# Designing a minibinder for RimP

The target was ribosome maturation factor RimP from a Spirochaetaceae bacterium.

Target sequence: MTGETLEDRIFSQVEPIVEGSGMQLVDVRAQIVRDALRVHIVLFRDSGVGINDCAEIHRMVVPLLEAASPDRDLSIEVGSPGIERSIRLPREYRVFLGKGVRILSKSQAEWIGGIIDSCDENSVVVRSGEESTTIQYSDIQKARLDDSQEV

Starting binder: HRYKLRAKLRRGTRRRTVIFRFDTPYKFEEVKEKILKAFKEYVEELLKRMKELDPDEEEIELEEIED

Backbone model:
């Protein structure tokens, strides 16, 4: 028995579709509310995500979700990340390499702002000018995209 | 500029909510009709795939959002 969640399964199925369309999959959220399946798919591309991109992904995802939940109502949201998106998962830092961010450290109780310079399984490096700060994901209380850091 | 489109569709016991959030370099007033037209065309495509021509209920909204 796998320990894979519904979100993990949908993410795995959707990711190659998104990449094949020239975009990156940031995140998938899925929940069942009052017998309806609600799915939120967040897409990213440096040049932006437009209405035709959303339609393309939606078109390919609907039959997949219908097969996974044939008797449920479906609510499917497809879109770009917001300018001040709260970063939820470590994998998002890889998607957002080069983007501006503000991170609230648990241990230092202060916001650290800068450019996402690099990341690995355990940490992200944020650069501000010539200074770089390595922050363990376990030490992150909040993190938000912040384009004001992009000079 | 960032926009949100929503369509709520119902036929019999089947319900679909479609939400798109996306970007464009143009102001809302400049692109509203083109965006709505494109979305409505996609919604019509979706309805045909559901083998439904006349939904019991249809609601379509477009709004500019600030992030």
């Amino acid at each position: 028995m796998t320990g894979e969640t519904l979100e993990d399964r949908i993410f795995s199925q959707v990711e190659p579709i998104v990449e094949g369309s020239g975009m990156q999959l940031v995140d998938v959220r899925a929940q069942i509310v009052r017998d309806a399946l609600r799915v939120h798919i967040v897409l990213f591309r440096d040049s932006g995500v437009g209405i035709n991109d959303c339609a393309e992904i939606h078109r390919m995802v609907v039959p997949l979700l219908e097969a996974a939940s044939p008797d449920r109502d479906l609510s499917i949201e497809v879109g770009s990340p917001g300018i001040e998106r709260s970063i939820r998962l470590p994998r998002e830092y890889r998607v957002f390499l080069g983007k501006g961010v503000r991170i609230l450290s648990k241990s230092q109780a202060e916001w650290i702002g800068g450019i996402i310079d690099s990341c690995d399984e355990n940490s992200v490096v944020v650069r501000s000018g010539e200074e770089s700060t390595t922050i363990q994901y376990s030490d992150i209380q909040k993190a938000r995209l912040d384009d004001s850091q992009e000079v | 500029h960032r926009y949100k489109l929503r369509a709520k569709l119902r036929r019999g016991t089947r319900r679909r909510t479609v939400i798109f959030r996306f970007d464009t370099p143009y102001k809302f007033e400049e692109v509203k009709e083109k965006i709505l037209k494109a979305f409505k065309e996609y919604v019509e495509e979706l309805l045909k795939r559901m083998k439904e021509l006349d939904p019991d209920e249809e609601e379509i909204e477009l709004e500019e959002i600030e992030d």

All structures and effects on binding described here were computed, not measured.

## The edges of the interface

In our computational screen, arginine in place of binder Lys40, with lysine in place of Arg49, was predicted to leave binding about unchanged. Both sat in the binder's helix, where position 40 made no steady target contact. Lys49 lost a hydrogen bond to the backbone of target Arg59 and lay near its positive charge, apparently at little cost. The starting design remained the template, the best design so far.

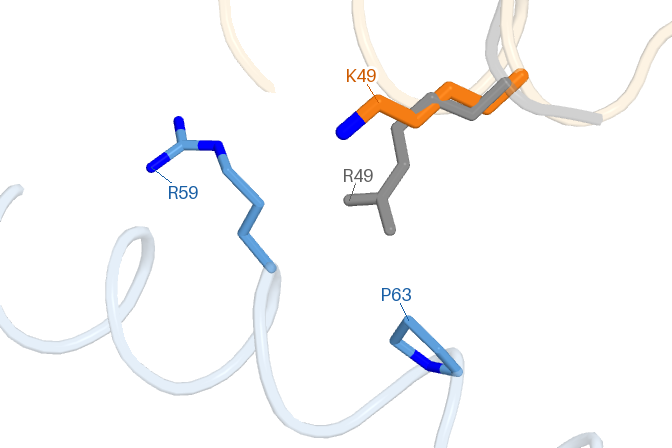
Lysine in place of Arg49 near target Arg59 and Pro63, with the old side chain gray, the new one orange and target residues blue. Each close-up shows one of several predicted models, with close polar atoms joined by dashes; some don't hold up in repeat predictions, and the text doesn't count them.

The variant with tyrosine in place of Arg2 and leucine in place of Phe22 showed essentially no change in predicted affinity. On the first strand, Tyr2 traded hydrogen bonds with target Ser80 for contacts with target Gly82. On the second, Leu22 kept the packing against target Gly50 and Ile51 and added Cys54, suggesting that another hydrophobic side chain could serve there.

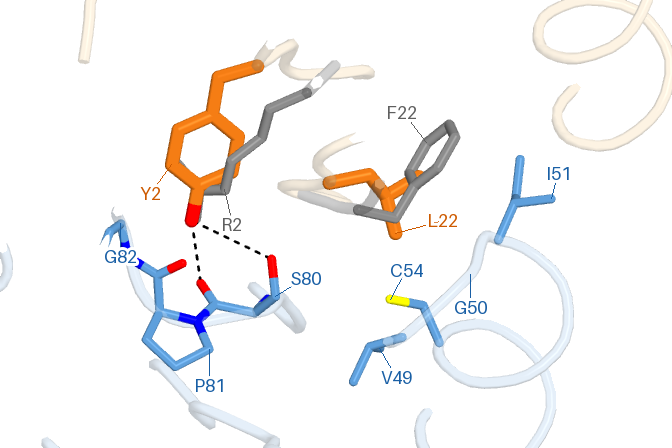
Leucine in place of Phe22 and tyrosine in place of Arg2, with target Gly50, Ile51, Cys54, Ser80 and Gly82.

## The face of the target helix

Methionine in place of Phe20, with tyrosine in place of Phe39, sharply reduced predicted binding. Met20, on the second strand, still reached target Ile51, Cys54, Ala55 and His58, while Tyr39, in the helix, still met Ile51. Binder Leu5 lost its contact with that isoleucine, but so small a change hardly explained the drop. A flexible chain replacing a flat ring, or a hydroxyl entering a nonpolar site, may have been responsible.

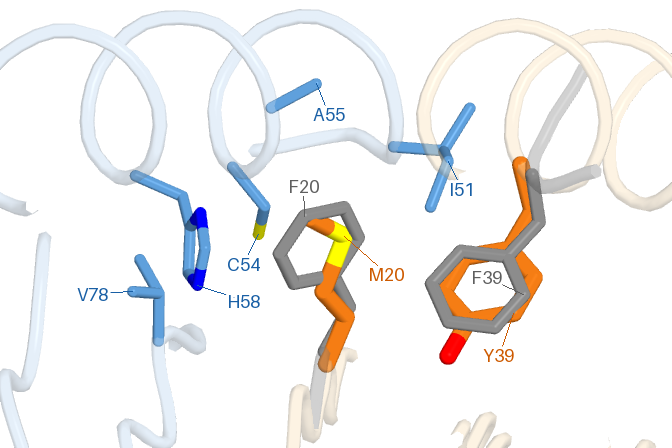
Methionine in place of Phe20 and tyrosine in place of Phe39, with target Ile51, Cys54, Ala55, His58 and Val78.

## The second strand and its neighbors

In this binder, leucine in place of Thr13 did not appreciably alter predicted binding. Both residues only grazed target Asp73 from a loop, so the larger hydrophobic side chain probably had nothing to bury itself against.

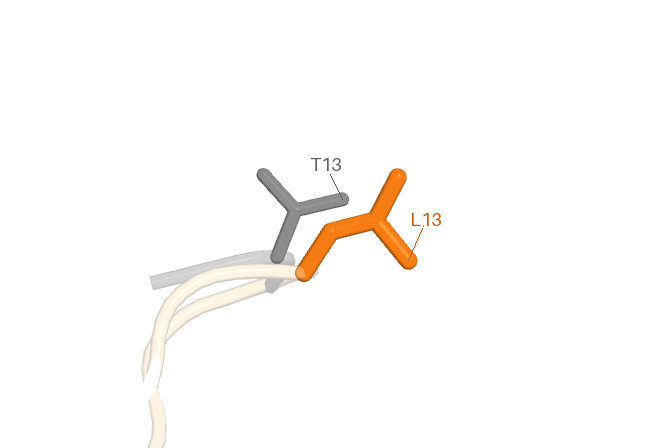
Leucine in place of Thr13, with no target residue close enough to be drawn.

With glutamate in place of Arg14 and leucine in place of Phe20, the binder was predicted to bind more weakly. Position 14 only brushed target Asp73 with either charge. Leu20 kept target Cys54, Ala55 and His58 but no longer reached Ile51. Poorer filling of that patch was a plausible cause, though an acid near the target's aspartate could also have contributed.

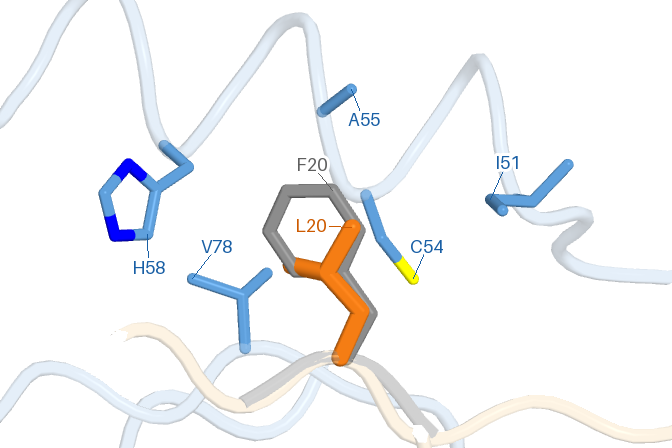
Leucine in place of Phe20, with target Ile51, Cys54, Ala55, His58 and Val78.

Glutamine in place of Arg16 was predicted to leave binding much as it was. The arginine had packed against target Glu66 and Leu74 and formed a salt bridge with the glutamate, whereas glutamine made only glancing contacts. Binder Arg11 took up a salt bridge to the same glutamate, which may have compensated.

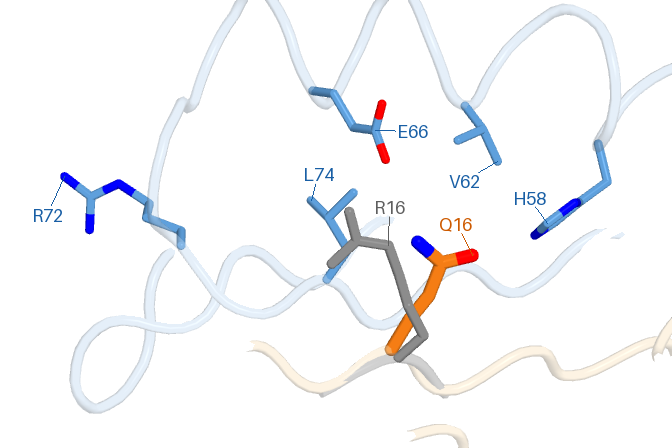
Glutamine in place of Arg16, with target His58, Val62, Glu66, Arg72 and Leu74.

The variant with glutamine in place of Arg15 and arginine in place of Thr17 brought no real change in computed affinity. Both positions kept their backbone hydrogen bonds to the target strand, at Leu74 and Ile76. Such pairing depends little on side chains, which probably explained the tolerance, even with binder Arg17 near the like charge of target Arg38.

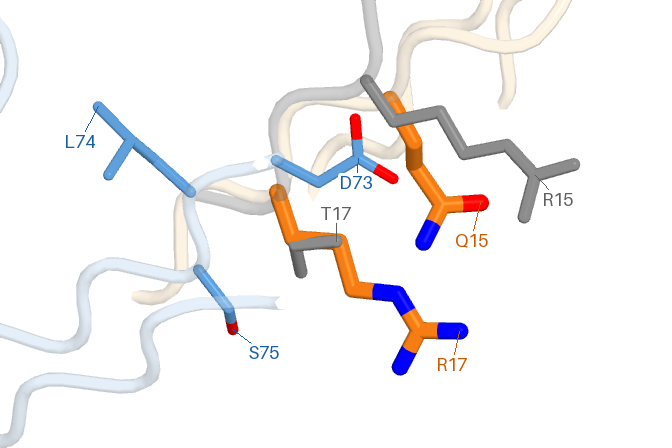
Arginine in place of Thr17 and glutamine in place of Arg15, with target Asp73, Leu74 and Ser75.

## Around target Ile51 and Ser75

Isoleucine in place of Phe39 reduced predicted binding. The phenylalanine had packed against target Ile51, which the shorter, branched side chain scarcely reached. New contacts from binder Phe20 and Asp23 did not make up the difference. This lone replacement suggested that position 39 needed the ring's size or shape as well as its hydrophobicity.

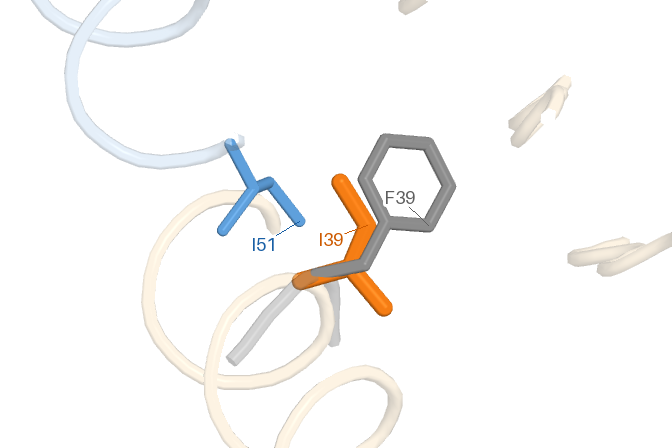
Isoleucine in place of Phe39, beside target Ile51.

Isoleucine in place of Thr17 had little effect on modelled binding. It preserved the backbone bonds to target Leu74 and Ile76 and the packing against Ser75. Threonine and isoleucine are both beta-branched and suit strands, and the hydroxyl appeared dispensable. The template was still the starting design.

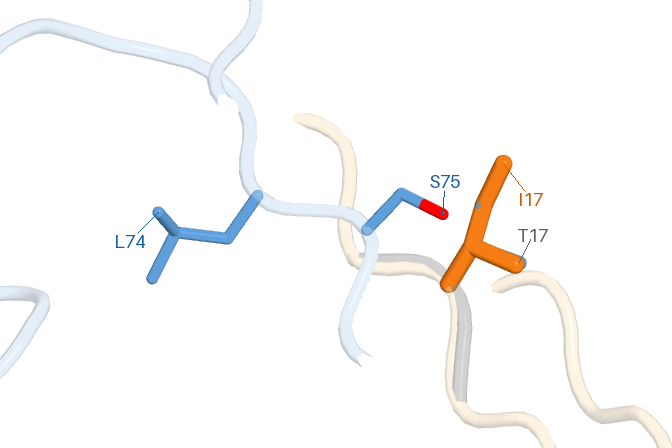
Isoleucine in place of Thr17, with target Leu74 and Ser75.

## The strand ends and the loops

Following three replacements, aspartate in place of Thr13, methionine in place of Arg16 and glycine in place of Asp23, the binder was predicted to bind more strongly. Asp13 remained marginal to target Asp73. Met16 kept the packing against target Leu74 without the salt bridge to Glu66, and Gly23 gave up hydrogen bonds to target Val49 and Ser80. Binder Phe22 newly reached target Cys54. These mostly lost contacts did not explain the gain, and no single replacement could be credited. This variant became the template.

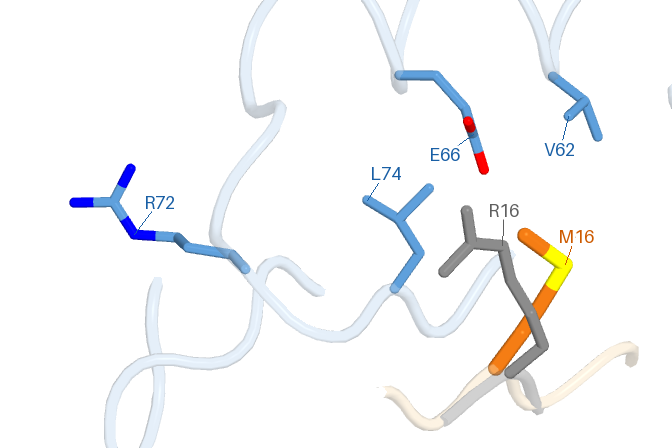
Methionine in place of Arg16, with target Val62, Glu66, Arg72 and Leu74.

Proline in place of Lys51, with isoleucine in place of Leu62, was predicted to strengthen binding. Neither the loop position, 51, nor the third-strand position, 62, held a steady target contact before or after. Elsewhere, binder Met50 gained packing against target Val62, Met16 against target Glu66, and Arg14 bonded to the backbone of target Asp71. Proline restricts a backbone and might have settled the loop carrying Met50, though the two effects were not separated. Both replacements entered the template.

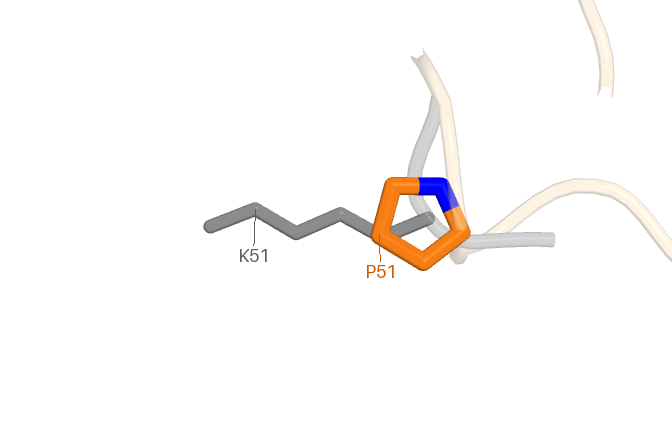
Proline in place of Lys51, with no target residue near enough to be shown.

## The strand beside target Val78 and Ser80

The variant with glutamate in place of Phe22 and phenylalanine in place of both Met50 and Asp67 suffered a large loss in predicted affinity. Glu22 gained hydrogen bonds to target Ser80 but lost Ile51, and lay against Val49 and Cys54. Phe50 kept target Val62 but lost Glu66, while Phe67 made no steady contact at the binder's tip. Burying a charge where leucine had been tolerated was a likely cost, although it was not isolated.

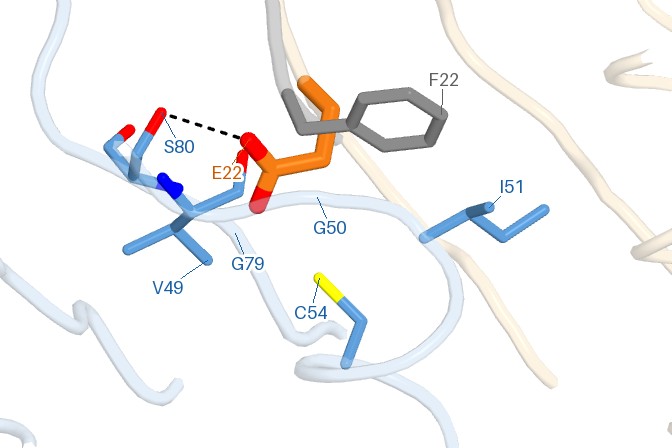
Glutamate in place of Phe22, with target Val49, Gly50, Ile51, Cys54, Gly79 and Ser80.

Leucine in place of Arg2, isoleucine in place of Arg15 and aspartate in place of Phe20 together greatly reduced predicted binding. The complex could not be modelled reliably, so the new contacts were unknown. In the template, Arg2 had bonded to target Ser80 and Pro81, Arg15 had paired with the target strand, and Phe20 had covered a largely nonpolar patch. Positions 2 and 15 had accepted other residues, making the small, charged Asp20 the main suspect.

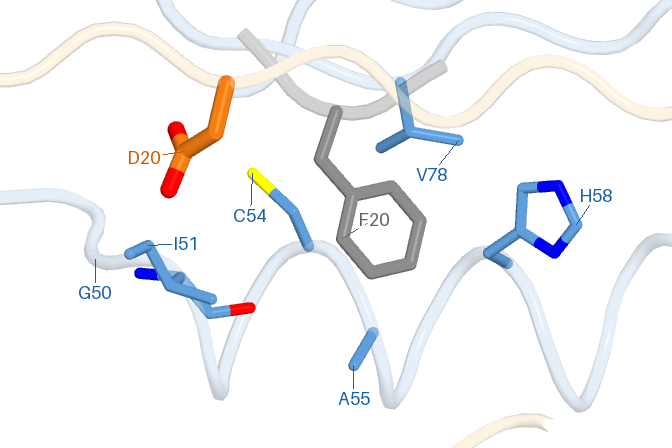
Aspartate in place of Phe20, with target Gly50, Ile51, Cys54, Ala55, His58 and Val78.

In this binder, glutamate in place of Gly23 barely altered predicted binding. It restored hydrogen bonds to target Val49 and Ser80 and packed against Gly48, while binder Arg11 and Arg14 lost contacts at the strand's other end. The changes may have offset each other, or these peripheral bonds may have been worth little. Glycine stayed in the template.

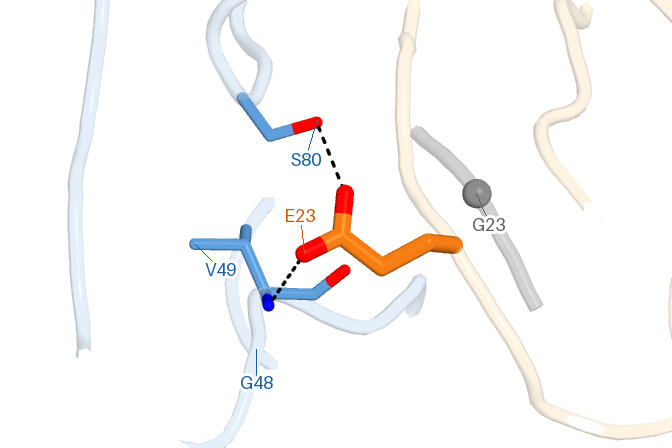
Glutamate in place of Gly23, with target Gly48, Val49 and Ser80.

## The residues facing target Ile51

With tryptophan in place of Phe20, methionine in place of Arg21 and valine in place of Ala38, the binder was expected to bind about as strongly as before. Trp20 retained target Ile51, Cys54 and Ala55 but lost His58 and Val78. Met21 kept its backbone pairing without the salt bridge to target Glu77, and Val38 still met target Ile51 from the helix. Only this variant changed position 20 without a predicted loss, consistent with a preference for an aromatic ring. It was not carried forward.

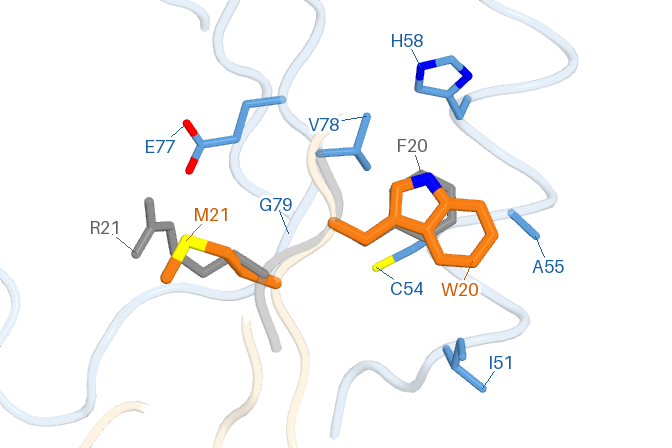
Tryptophan in place of Phe20 and methionine in place of Arg21, with target Ile51, Cys54, Ala55, His58, Glu77 and Val78.

In the screen, valine in place of Leu5 was predicted to strengthen binding. The first-strand leucine had only skimmed target Ile51, and valine made no steady target contact. Binder Arg2, Arg21 and Leu46 gained packing against target Ile83, Glu77 and His58 respectively, while Arg11 and Arg14 lost contacts. The effect seemed indirect, perhaps reflecting valine's preference for strands or a better fit within the binder. The replacement was kept.

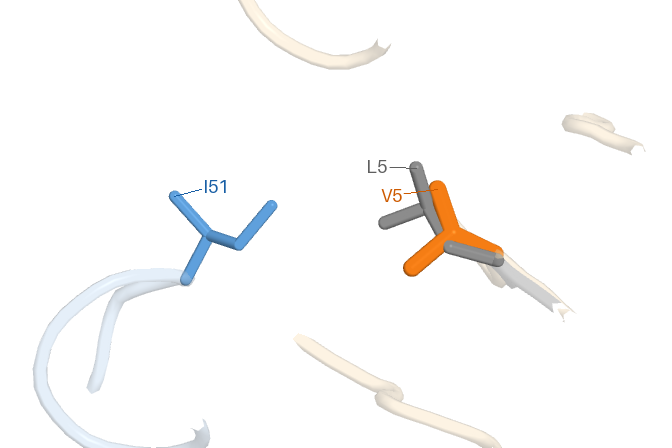
Valine in place of Leu5, with target Ile51.

## The whole interface

That variant was the best overall, with a confidently modelled interface and predicted binding far stronger than at the start. It carried Val5, Asp13, Met16, Gly23, Pro51 and Ile62.

Final binder: HRYKVRAKLRRGDRRMTVIFRFGTPYKFEEVKEKILKAFKEYVEELLKRMPELDPDEEEIEIEEIED

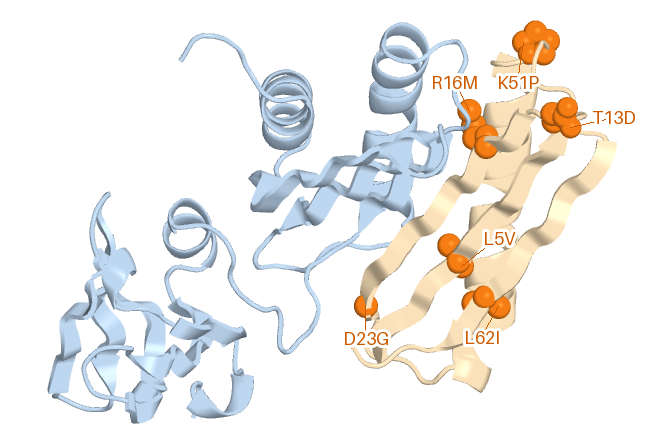
The final complex, with the target pale blue, the binder pale orange and side chains that differ from the start as orange spheres.

The predictions favored a binder strand paired through positions 15, 17, 19 and 21 with the backbone of target Leu74, Ile76, Val78 and Ser80. Side chains at 15, 17 and 21 could vary, and the salt bridges from 16 and 21 appeared optional.

Against the target helix, they favored an aromatic residue at binder position 20, a hydrophobic one at 22 and phenylalanine at 39, all around target Ile51. Binder Tyr42 and Glu45 engaged target His58 and Arg59 between them but were never varied, and Leu46 and Met50 covered target Val62 in the final model.

The predictions argued against acids at 20 or 22, nonaromatic residues at 20 and a shorter side chain at 39, though only the last was tested alone. Extra peripheral hydrogen bonds brought no evident benefit, whereas some replacements without direct target contact improved predicted binding, possibly by helping the binder present its interface.